# Tuning a helical minibinder against the ZBTB7B BTB domain

Target, the BTB domain of human zinc finger and BTB domain-containing protein 7B: CDLTIRTQGLEYRTHRAVLAACSHYFKKLFTEGGGGAVMGAGGSGTATGGAGAGVCELDFVGPEALGALLEFAYTATLTTSS

Starting binder, 84 residues: SEAARERRLSPILDVMFKLDFSDEAIERILRVLLRRLGEGAVAMIRRVLERLARRARRESPRMYRAIVRAIRRYDRAVDDIFNN

Predicted starting complex, target first:
Amino acid sequence: CDLTIRTQGLEYRTHRAVLAACSHYFKKLFTEGGGGAVMGAGGSGTATGGAGAGVCELDFVGPEALGALLEFAYTATLTTSS
Amino acid sequence: SEAARERRLSPILDVMFKLDFSDEAIERILRVLLRRLGEGAVAMIRRVLERLARRARRESPRMYRAIVRAIRRYDRAVDDIFNN
Repeated sequence: CDLTIRTQGLEYRTHRAVLAACSHYFKKLFTEGGGGAVMGAGGSGTATGGAGAGVCELDFVGPEALGALLEFAYTATLTTSS
Repeated sequence: SEAARERRLSPILDVMFKLDFSDEAIERILRVLLRRLGEGAVAMIRRVLERLARRARRESPRMYRAIVRAIRRYDRAVDDIFNN
């Protein structure tokens, strides 16, 4: 795992390649130097944010729902590799 | 218990659309759900998608359009898995 997603006090260890393959949100975040772009509202954009530091914070997402979605996304990614 | 399963599924699919998953990824995930939950869950999953679309219609045209496309792909996936 090369990425940690933090949401409402919980963390999920994930892979950038998996998330970018299935989500335009993450693909854009990882390929456009996401740390700077997501900090436009005067946030704490230090150290290039989650993408640069291997941590991505998703405060608008509940941890139980995110955990289940990630599991489904991984399963869906693996079953289409043939 | 179907109502409870529906309440647990709704936020999962909501996050998927909020994170702008691709049409292909959404379809693959819905297929995983169909295989795991079985034919008895077909109507329940569709109700969740329709509810999310109604909510998104006012809040996010992008999300609404993505959900509408997902429902079309979902209906085809159901036919592929169960009605062949």

The site was a largely hydrophobic surface, with target C22 to F26 on one side and target A65, A68, L69 and F72 on the other. The binder covered it with helices 1 and 2, while their connecting loop made backbone hydrogen bonds to target C22 and H24. All structures and binding outcomes here were computed, not measured.

Mutations always refer to the binder, and each trial was compared with the parent, meaning the best design up to that point.

## Trial 1: A25I and V32I

In helix 2, binder A25 touched target C22, and binder V32 rested on target T75 and A76. Predicted binding was improved, and both mutations were carried forward.

Binder I25 stayed on target C22, while binder I32 also reached target F72. Nearby, binder R28 gained a hydrogen bond to the backbone of target A76. The larger side chains probably filled the interface better, though neither could be credited alone.

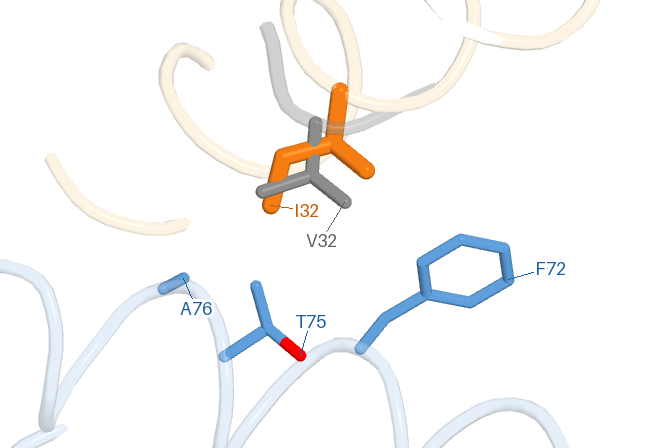
V32I, with the old side chain in gray, the new one in orange, and target F72, T75 and A76 in blue. Each close-up shows one of several predicted models, with close polar atoms joined by dashes; the text follows the consensus of the predictions, so the two can differ.

## Trial 2: R5L, I12T and L33M

Binder R5 had no stable target contact, I12 in helix 1 lay against target A65, A68 and L69, and binder L33 in helix 2 met target F72. Predicted binding was essentially unchanged, so the parent stayed.

Binder T12 lost target A65 but kept the others, and binder M33 still met target F72. Threonine's methyl group may have preserved enough of the packing.

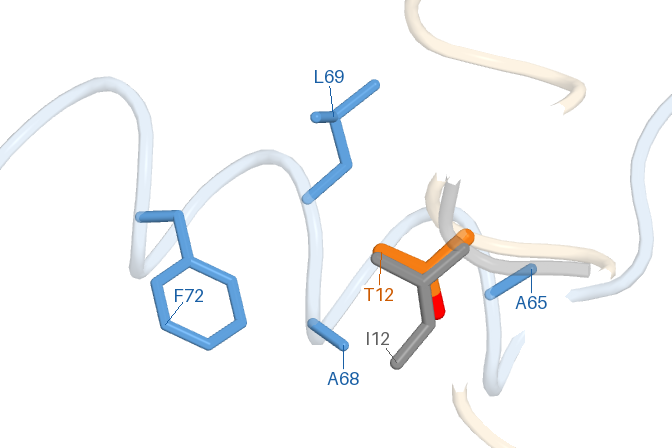
I12T beside target A65, A68, L69 and F72.

## Trial 3: I12T and A43G

The same replacement of binder I12 was paired with a glycine in helix 3, where A43 made no lasting contact with the target. The pair was predicted to be tolerated, with no gain, and was not kept.

Again the threonine let go of target A65, which suggested that this contact mattered little.

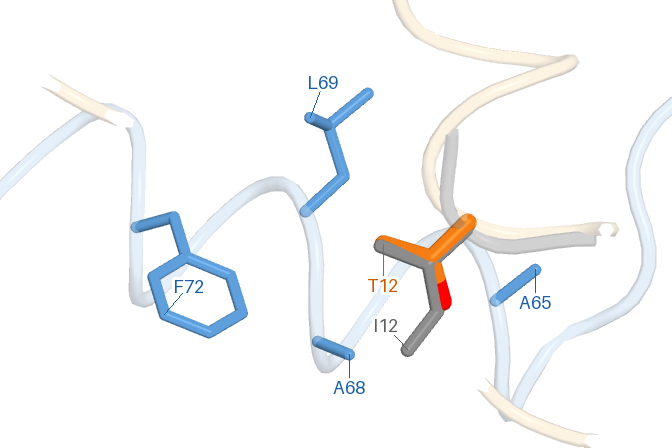
I12T with target A65, A68, L69 and F72 around it.

## Trial 4: V15I and F21Y

Binder V15 in helix 1 touched target V61 and L69, and binder F21 in the loop nestled among target C22, S23, L69 and A73. The variant ranked far worse and was dropped.

No reliable bound structure emerged, so its contacts were unknown. Tyrosine may have pushed a hydroxyl into a snug, mostly nonpolar pocket, or isoleucine may have crowded helix 1.

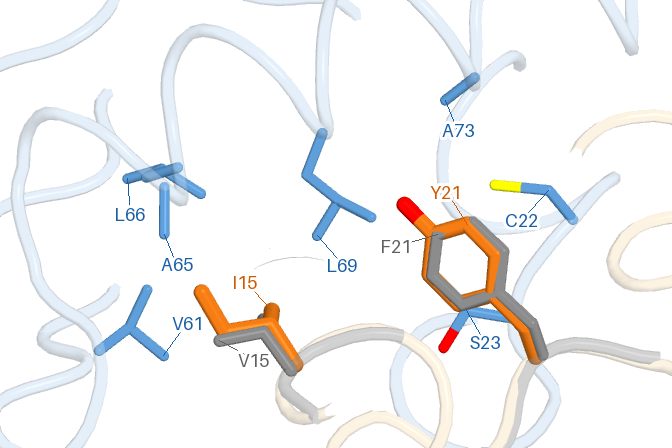
F21Y and V15I near target C22, S23, V61, L69 and A73.

## Trial 5: I12T and V15A

Both mutations shortened helix 1 side chains that shared target L69, with binder V15 also touching target V61. This design was expected to be a stronger binder and became the parent.

Binder A15 kept only target V61, binder T12 touched target A68, L69 and F72, and binder L19 picked up target L58. Since I12T had looked neutral in other combinations, V15A was the likelier contributor, though it was never tried alone. Less bulk may have let the helix settle more favorably.

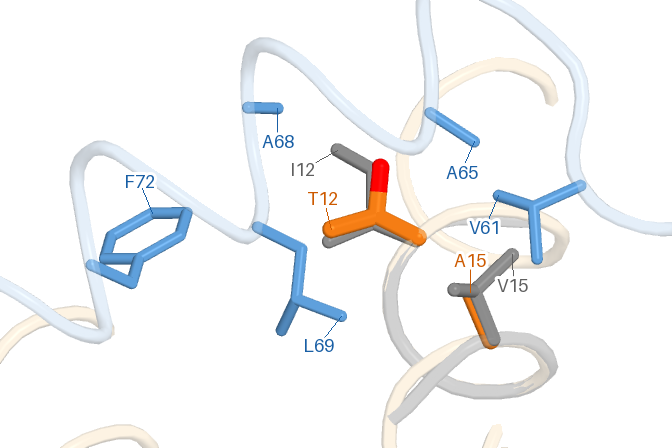
I12T and V15A facing target V61, A65, A68, L69 and F72.

## Trial 6: L33M and Y64H

Binder L33 leaned on target F72, whereas binder Y64 in helix 4 had no persistent partner on the target. The design ranked about level with the parent and was set aside.

Methionine retained the contact with target F72, apparently an adequate hydrophobic substitute for leucine. Binder L19 lost target L58 at no evident cost.

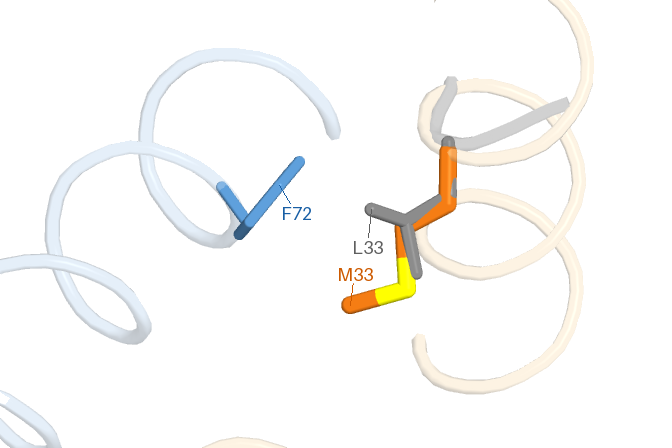
L33M next to target F72.

## Trial 7: I32L and P61R

Binder I32 covered target F72, T75 and A76, while binder P61 in helix 4 lay outside the interface. Predicted binding was about the same, and neither mutation was retained.

Binder L32 no longer reached target F72, but binder R36 now did, and binder R28 gained a hydrogen bond to the backbone of target T79. These shifts may have offset one another.

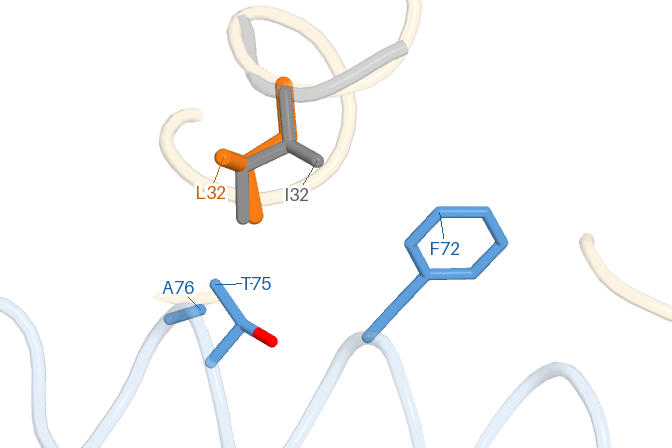
I32L alongside target F72, T75 and A76.

## Trial 8: A15V, I32L and L33I

Binder A15, which touched target V61, went back to valine, and both helix 2 mutations altered residues resting on target F72. The combination was expected to hurt binding, so the parent stood.

Binder V15 regained target L69, binder L19 lost target L58, and both helix 2 residues still touched target F72. Restoring valine plausibly undid the gain of trial 5, although beta branching at binder position 33 could also have been responsible.

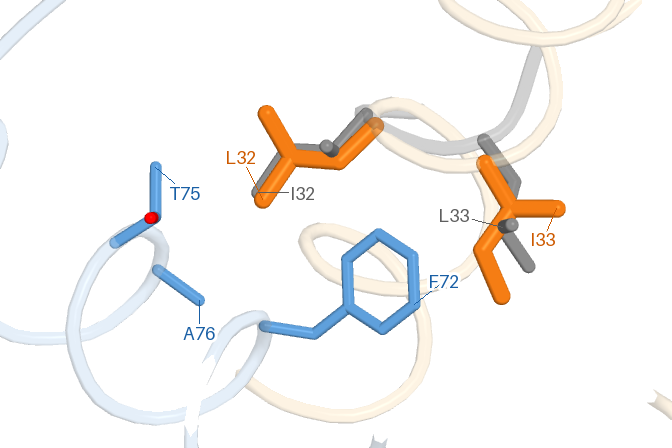
I32L and L33I against target F72, T75 and A76.

## Trial 9: L33M, L37G and Y64H

This trial repeated the mutations of trial 6, including the one beside target F72, and added L37G at a helix 2 position with no stable target contact. It ranked slightly better, and all three were carried forward.

Binder M33 touched target F72, while binder G37 and H64 stayed off the interface. The comparison with trial 6 pointed to L37G in this background, but the contacts did not explain the small gain.

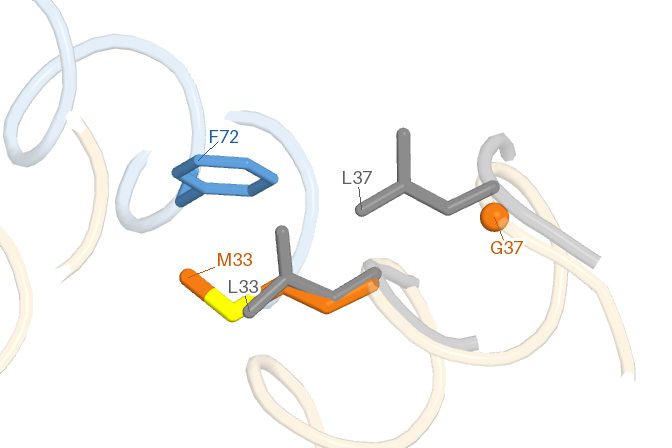
L33M and L37G, shown with target F72.

## Trial 10: S60D and V78A

Neither binder S60, in a loop, nor V78, in helix 4, engaged the target consistently. Predicted binding was effectively unchanged, and the parent was kept.

The new residues did not engage it either, which probably explained the indifference. Binder R28 picked up target S82 without apparent benefit.

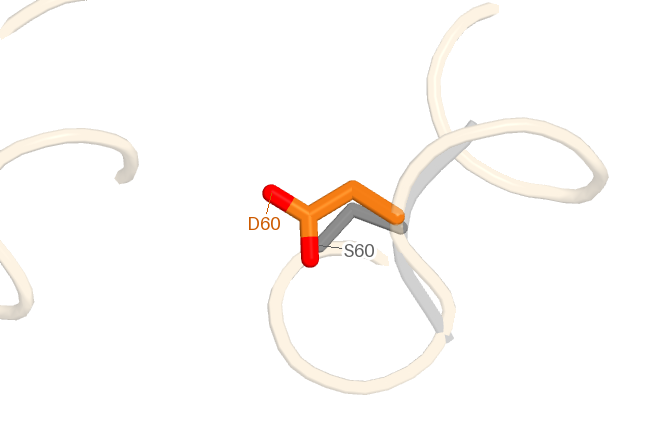
S60D, with no target residue close enough to draw.

## Trial 11: M16L, L19Q and I32Y

In helix 1, binder M16 touched target L69, and binder L19 sat among target Y25, F26 and F60. Binder I32 lay on target F72, T75 and A76. The set was predicted to be severely damaging and was discarded.

The binder could not be placed with confidence. A polar glutamine in an aromatic cluster was a plausible cause, but the bulky tyrosine or the branched leucine could also have interfered.

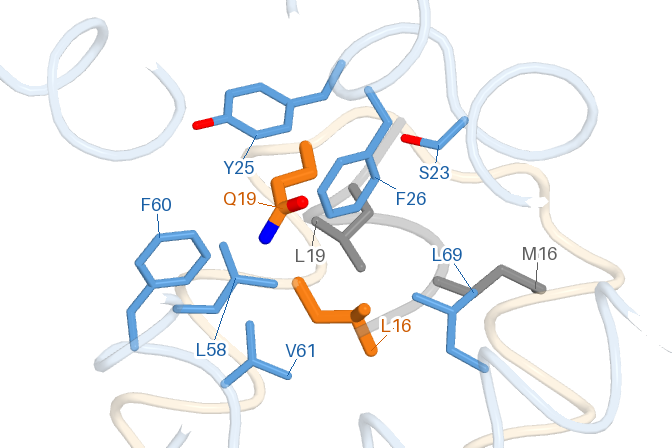
L19Q and M16L near target Y25, F26, F60 and L69.

## Trial 12: T12L, L19M and I29W

Binder T12 touched target A68 and L69, binder L19 occupied the aromatic cluster, and binder I29 in helix 2 met target F72. This variant was expected to be a much weaker binder and was not adopted.

There was no trustworthy complex to inspect. Tryptophan may have been too large beside target F72, or methionine may have matched the cluster poorly despite being hydrophobic. T12L could not be excluded either.

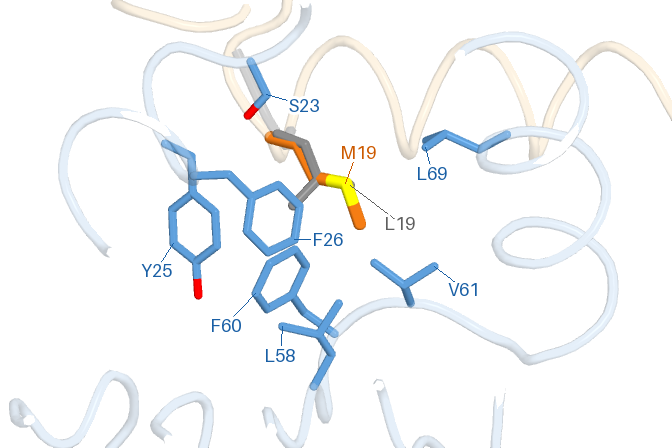
L19M among target Y25, F26, L58 and F60.

## Trial 13: M16L and D20L

Binder M16 rested on target L69, and binder D20 in the loop lay against target H24, their backbones hydrogen bonded. Predicted binding was sharply reduced, leaving the parent in place.

The modelled placement was uncertain. Aspartate suits tight turns better than leucine, so D20L may have distorted the loop. However, M16L also appeared in trial 11 and remained a suspect.

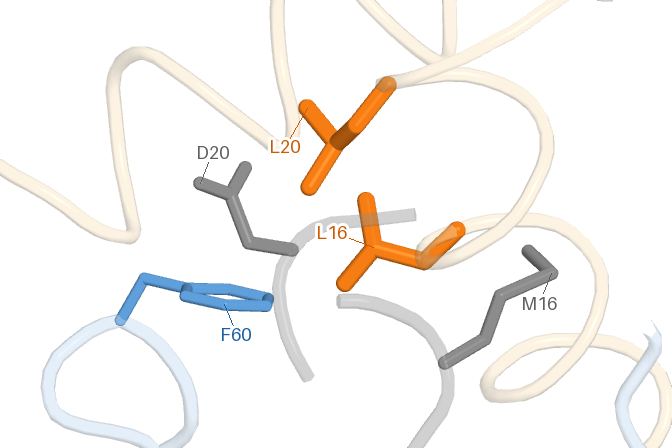
D20L and M16L with target F60, the old binder overlaid on the new pose.

## Trial 14: D20S, F21I and R28Y

Binder D20 paired with target H24, and binder F21 filled the space by target C22, S23, L69 and A73. In helix 2, binder R28 touched target T80 and hydrogen bonded to the backbone of target A76. The design ranked far worse and was rejected.

No dependable binding mode was found. Losing the aromatic ring, the loop geometry or the arginine's hydrogen bond could each have contributed.

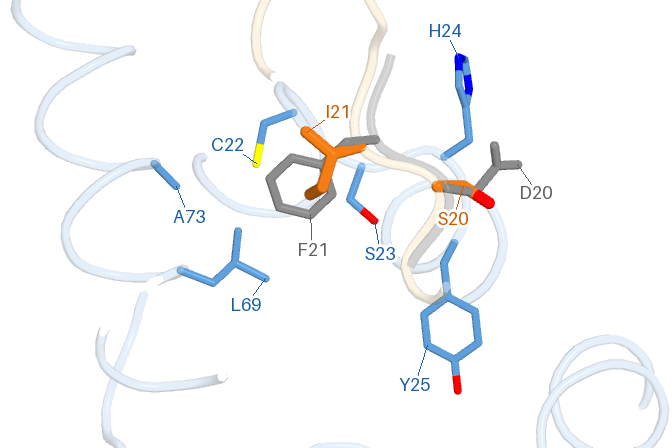
F21I and D20S beside target C22, S23, H24, Y25, L69 and A73.

## The best design and what the target favored

The best design came from trial 9 and ranked far better than the start. It carried I12T, V15A, A25I, V32I, L33M, L37G and Y64H.

Final binder: SEAARERRLSPTLDAMFKLDFSDEIIERILRIMLRRGGEGAVAMIRRVLERLARRARRESPRMHRAIVRAIRRYDRAVDDIFNN

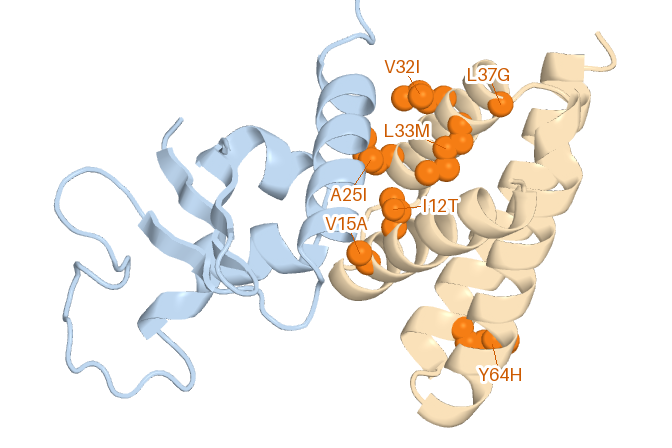
The final complex, with the target in pale blue, the binder in pale orange and the mutated side chains as orange spheres.

The predictions favored preserving the end of helix 1 and the loop. That meant binder M16 on target L69, binder L19 among target Y25, F26 and F60, and binder F21 between target C22 and A73. Binder D20 and S22 supplied backbone hydrogen bonds to target H24 and C22.

Earlier in helix 1, they favored a small alanine at binder position 15, with threonine sufficient at 12. On helix 2, they favored isoleucines at 25 and 32, tested together, and accepted leucine or methionine at 33. Binder I29 helped cover target F72, while binder R28 hydrogen bonded to target A76 and binder R36 formed a salt bridge with target E71.

The main thing to avoid was disturbing binder M16, L19, D20 or F21. Every trial that changed any of them greatly reduced predicted binding, although each included several mutations, so their individual importance remained an inference.